Minibinder variants against an N-acetyltransferase domain-containing protein

Target, an N-acetyltransferase domain-containing protein: MSTVEIVPAGPEDAEALTTLMHGCSAYSGEYASILHDFRVTAEHVRAHPTFLAGAAGEVLGFYSLITDPAELDMLFVADRAQGAGLGARLVGHLLEQARARGLTTVKVVSHPPAEGFYRRMGARRVGVVPARPPKVTWERPELAFDVGPR

Starting binder: SGFVAELKAKVDASDDVKELKRYVYIIDEALSEVYNQLKHRPGEFSEEEKREKRETEARLIWLWFRTLQKLVPKGYSMNDVIDNPEELVQQ

Here is the predicted structure of the unmutated complex.
């Protein structure tokens, strides 16, 4: 059984993270138009805490945390790695990283199909972000994780 | 049109946060205008004019994403730029 490890991403990982993001089927359809113009850049990885989950040289998921103000900016799990609890492991790791950095709350602006997942991980719904057509033509749940003191 | 090309040149030439934030706001206002014309007043335009406006809209959306991509590494989230462009300018 290959062990999946969550480790810091470096700038050299940016292309692999972009490929994983673009390949996620959860963002097909109207969400795909936003993602296919976006790339994870080396500059992004240098500027924001970014962690990847890998096994046997393969990237299976990642997240990116912006720390001021605290926000989970990106979270992606490869389709083939879904159903094995990797998303939950990434959120758990995120919350430990947030706690270690002294953050007390982490915002998530969730694409709608992912809201249930984040709420099961302990996020609470705090609002709704309205549509901003033509850029984003749907509403998005606004969620927050309460990160306790250590 | 020359407006989009000039704005693209400004975005491409800038690494200044204050300038980039201003460009996001300008792009967003132009997008709003073109979108509202196409959605709420399509009968005011010929088929050729609508085609040109759809092309302009697509170029502005692309330029908006390009500008956003320059801001995210500087400490801004994608959601801040999408949702609160006025607040970016009003720093």

All structures and binding effects described here are computational predictions, not measurements.

1. A note on I82E: it is predicted to weaken affinity relative to the starting design, which is the current lead. Binder I82, in helix 4, rests against target V136 and makes a backbone hydrogen bond to target K135. The variant cannot be placed reliably on the target, but glutamate probably puts a charge where a nonpolar side chain fits better.

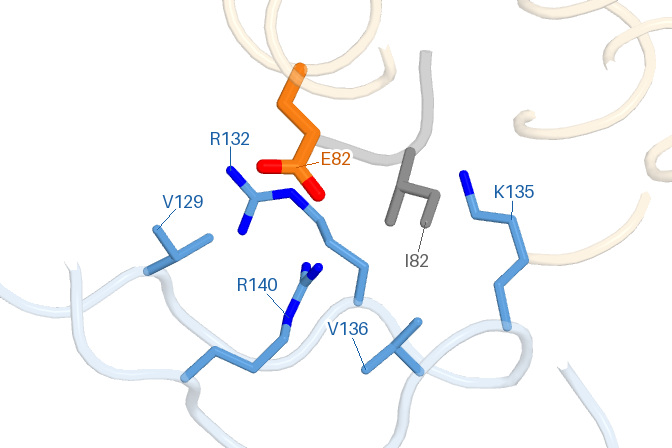
I82E laid onto the lead's pose, with the old side chain gray, the new one orange, and target V129, R132, K135, V136 and R140 blue. Dashes in these pictures mark polar contacts in a single prediction; the discussion ignores those that don't recur across predictions.

2. Taken on its own, S77F appears to disfavor binding in the prediction. Binder S77, in the loop before helix 4, hydrogen-bonds to target E71. No dependable complex emerges with phenylalanine, which is much larger and lacks the hydroxyl that suits an acidic partner.

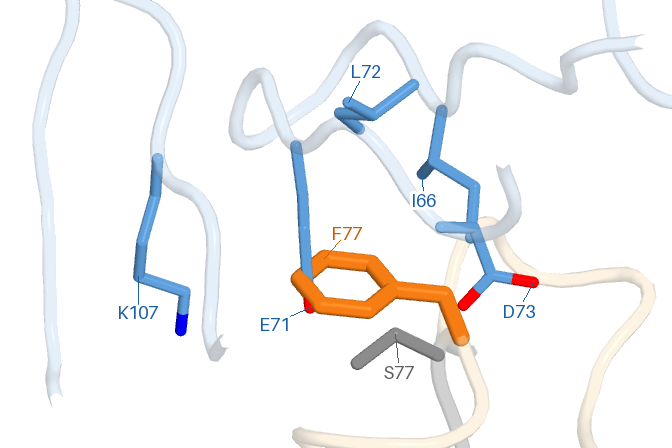
S77F laid onto the lead's pose, near target I66, E71 and D73.

3. In terms of predicted binding, E57K is a step backward from the current lead. Binder E57, in helix 3, lies against target P134, and the variant's binding mode is uncertain. E57 has no salt bridge with the target to lose, so its contacts do not explain the cost of reversing the charge.

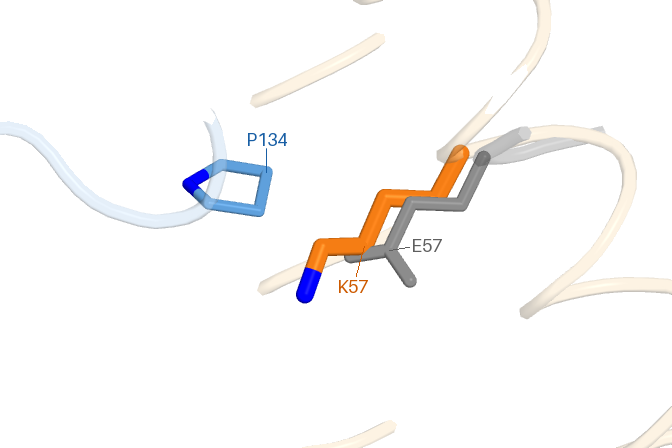
E57K laid onto the lead's pose, beside target P134.

4. Let's talk about F65Y+D83E. The pair is expected to hurt binding. Binder F65 contacts target I34, while binder D83 touches target V129, makes a backbone hydrogen bond to R132 and forms a salt bridge with R140. The variant has no reliable placement. A hydroxyl at a nonpolar contact or an overlong acid could be responsible, but neither mutation is isolated.

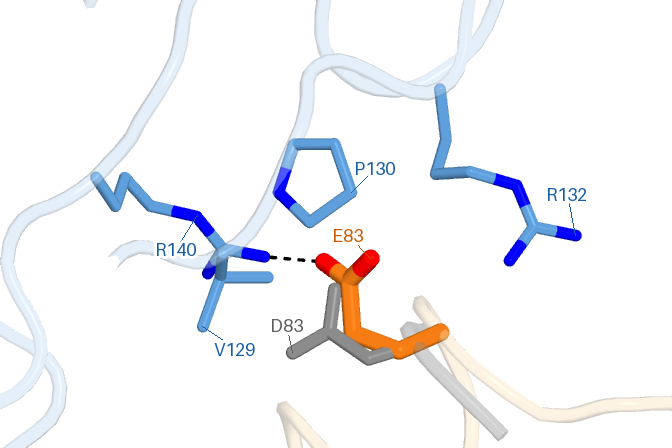
D83E with target V129, P130, R132 and R140.

5. What M78L+I82K produces is weaker predicted binding. In the current lead, these helix 4 residues meet target F38 and V136 respectively, and their new contacts are unresolved. Lysine may share glutamate's problem of carrying a charge at position 82, although branched leucine could also fit less well than flexible methionine.

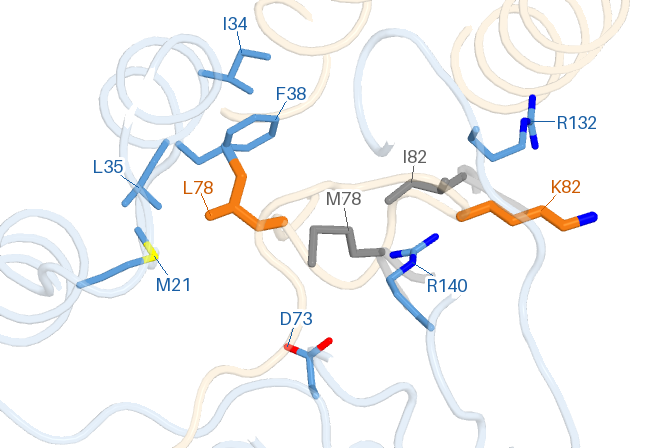
M78L+I82K with target residues including I34, F38, D73 and R140.

6. As for K74H, it lowers computed affinity for the target. Binder K74, in helix 3, forms a salt bridge with target E43. The model cannot settle the variant's position, but a shorter, mostly neutral histidine would presumably pair less well with that acid.

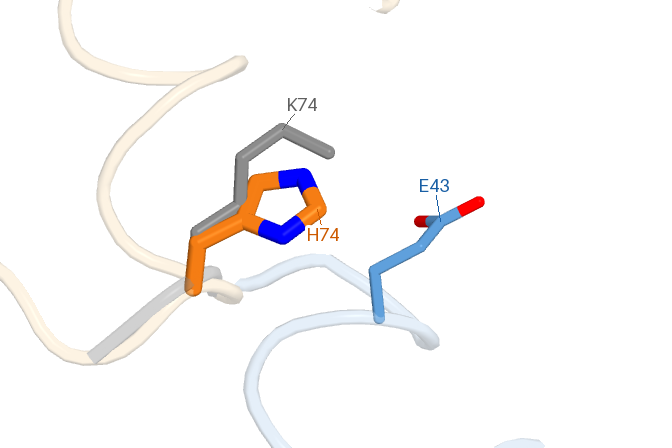
K74H beside target E43.

7. By itself, Y35A is predicted to disfavor binding. Binder Y35, in helix 2, lies against P133 and P134 in a target loop. Aromatic rings pack well on proline, and alanine likely gives up that surface, though there is no trustworthy complex to confirm it.

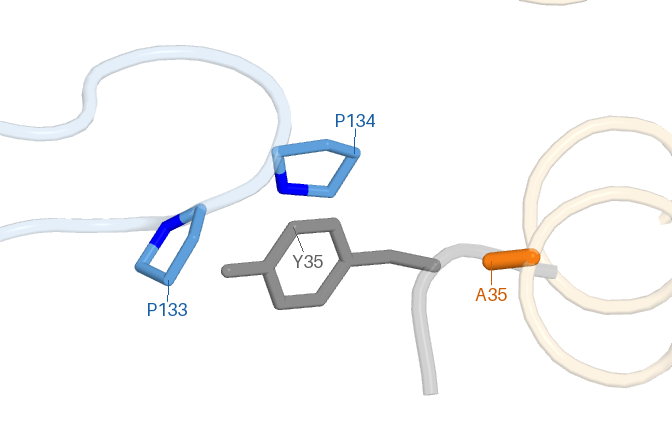
Y35A with target P133 and P134.

8. For modelled binding, D28V falls behind the current lead. Binder D28, also in helix 2, forms a salt bridge with target K135. How the variant would dock is unclear, but valine cannot balance the lysine's charge, which is the likely cost.

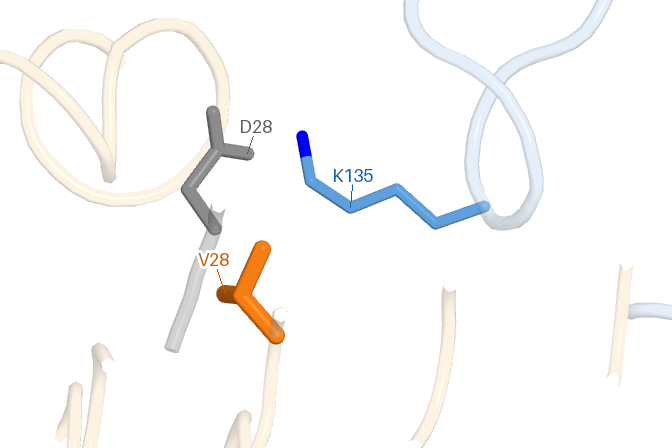
D28V beside target K135.

9. Consider S77H. It is predicted to hurt binding, and it yields no convincing bound arrangement. Histidine can form hydrogen bonds, yet like phenylalanine it is a poorer choice than the serine that bonds to target E71. Together, these variants suggest that this binder loop position needs a small side chain.

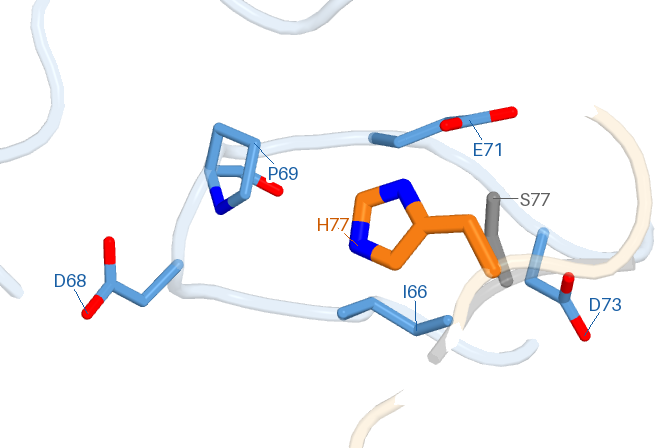
S77H with target I66, D68, P69, E71 and D73.

10. What L68K brings is weaker computed binding. Binder L68, in helix 3, makes a hydrophobic contact with target F38. The lysine's contacts cannot be assigned with confidence, but its charge is plausibly unwelcome there. The starting design remains the current lead.

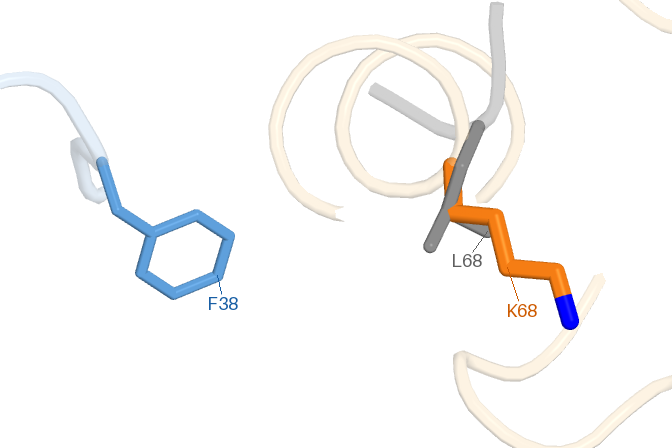
L68K beside target F38.

11. A note on P73G: it leaves predicted affinity about as it is and is not carried forward. Binder P73, in helix 3, sits against target E43 and H44, whereas glycine only grazes those residues and T41. The proline's packing therefore seems to add little on balance.

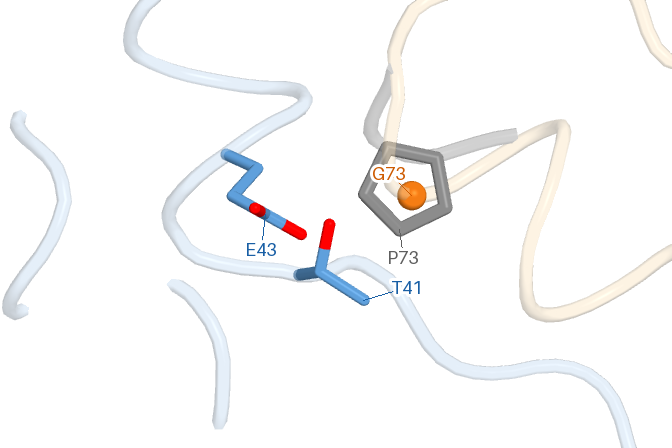
P73G with the old binder laid onto the new pose, near target T41 and E43.

12. Taken alone, W64F appears to favor binding strongly in the prediction, and the variant becomes the current lead. Both rings, projecting from binder helix 3, lie against target K135. Elsewhere, binder D83 gains a salt bridge with target R132, binder D80 is no longer close to the like charge of target E71, and binder N79 loses its hydrogen bond to target R140. The smaller ring may let the binder settle into better charge pairing while preserving the lysine contact.

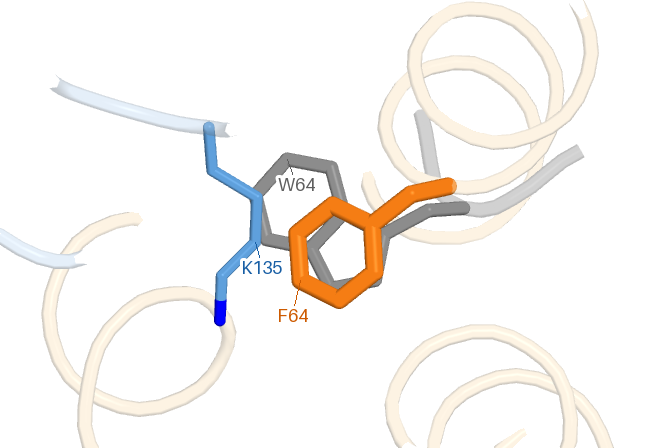
W64F beside target K135.

13. In terms of expected binding, V72D is a large step backward from the current lead. Binder V72, in helix 3, makes a backbone hydrogen bond to target H48, and the variant has no credible docked structure. Aspartate could in principle keep a backbone bond, so the penalty may come from burying its charge or from its poor helix-forming tendency.

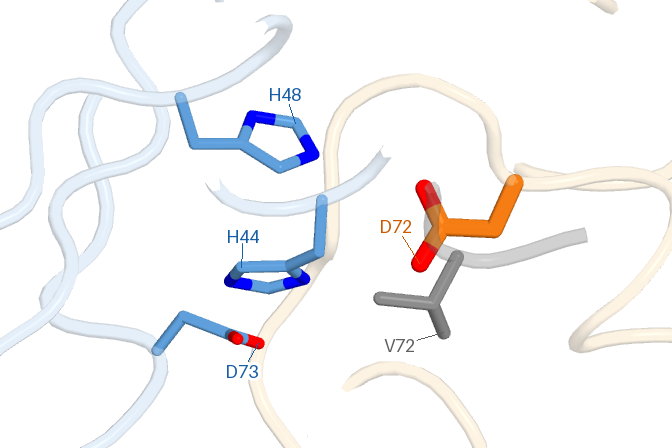
V72D laid onto the lead's pose, near target H44, H48 and D73.

14. Let's turn to M78R. It is predicted to help binding and joins W64F in the current lead. Arginine keeps methionine's contact with target F38 and adds both packing and a salt bridge with target D73. Binder F65 also gains contact with target F38. Arginine probably suits this mixed surface because its long stem can cover the ring while its charged tip reaches the acid.

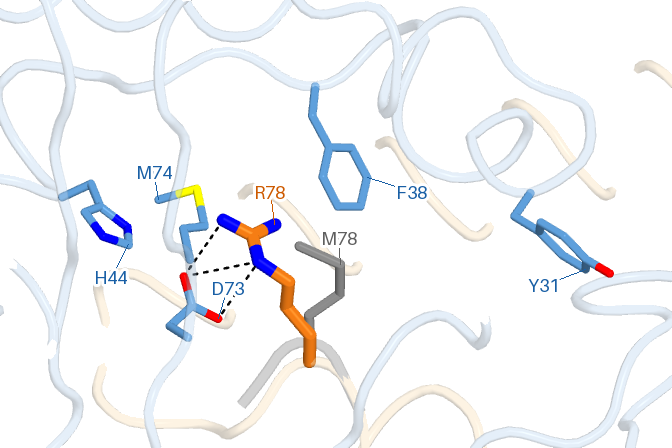
M78R with target Y31, F38, H44, D73 and M74.

15. What W62K+P73G produces is tighter predicted binding, and both mutations enter the current lead. Binder position 62, in helix 3, only brushes target D37 before and after. Glycine trades proline's packing on target E43 and H44 for glancing contact with those residues and A47. Binder V72 now rests on target H44, while the binder loses the K74 salt bridge to target E43, R78 packing on target D73 and I82 packing on target R132. These shifts do not clearly explain the gain. P73G was neutral on an earlier lead and W62K is untested alone, so neither can take the credit.

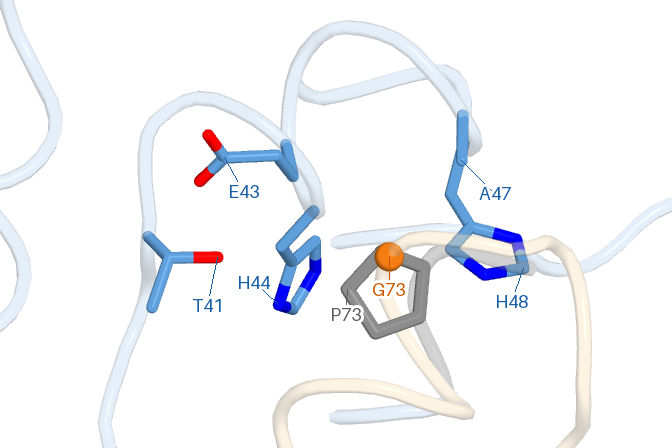
P73G with target T41, E43, H44, A47 and H48.

16. As for V72T, it weakens modelled affinity and is not kept. Threonine preserves the backbone hydrogen bond to target H48 but loses valine's packing against target H44. Binder Q69 switches its hydrogen bond from the backbone of target R39 to that of D37, and binder I82 gains contact with target V136. Since threonine is close to valine in shape, this result and V72D suggest that polarity is unwelcome here.

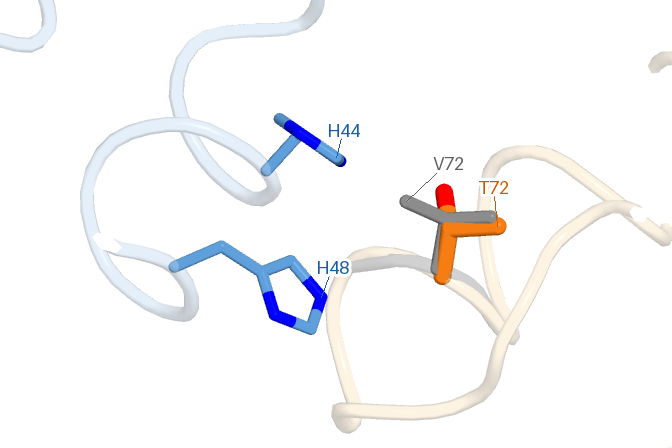
V72T with target H44 and H48.

17. On its own, I82D is predicted to disfavor binding severely. In the current lead, binder I82 lies against target F38 and makes its backbone hydrogen bond to target K135. The variant cannot be positioned with any certainty. Replacing a hydrophobic contact with a charge is the likely cause, consistent with the glutamate and lysine variants at this position.

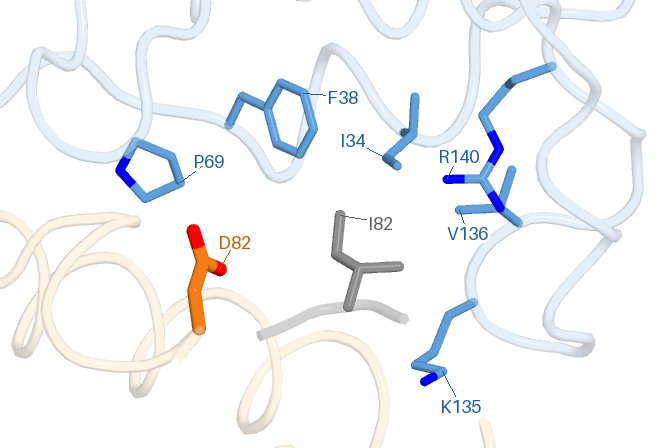
I82D laid onto the lead's pose, near target I34, F38, K135 and V136.

The best design overall is variant 15, which carries W62K+W64F+P73G+M78R and is predicted to bind far better than the start, with a confidently modelled interface.

Final binder: SGFVAELKAKVDASDDVKELKRYVYIIDEALSEVYNQLKHRPGEFSEEEKREKRETEARLIKLFFRTLQKLVGKGYSRNDVIDNPEELVQQ

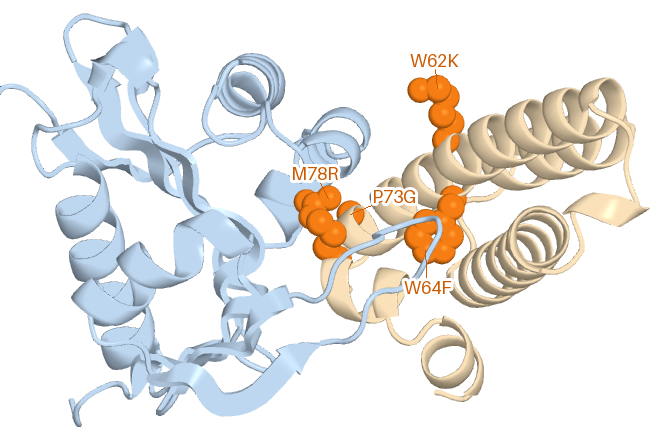
The whole final complex, with the target pale blue, the binder pale orange and the side chains that differ from the start as orange spheres.

The predictions favor a binder that packs around the target loop from P133 to K135. Binder L31, Y35, E57 and I61 meet target P134, with an aromatic ring preferred to alanine at 35 and glutamate to lysine at 57. Target K135 is best served by an acid at binder position 28 and by phenylalanine rather than tryptophan at 64.

Around target I34 and F38, the predictions favor hydrophobic surface from binder F65 and I82, along with an arginine at 78 that also pairs with target D73 and hydrogen-bonds to H44. Binder position 72 does best as nonpolar valine against target H44. The polar anchors are binder Q69 on the backbone of target R39, a small S77 together with N79 on target E71, and acidic D83 on target R132 and R140. Binder positions 62 and 73 need little direct contact, and the final design does without the K74 salt bridge.

The predictions argue against charge at binder position 82, polar side chains at 72, bulky rings at 77, lysine at 57 or 68, histidine at 74, and removing the acid at 28 or the ring at 35.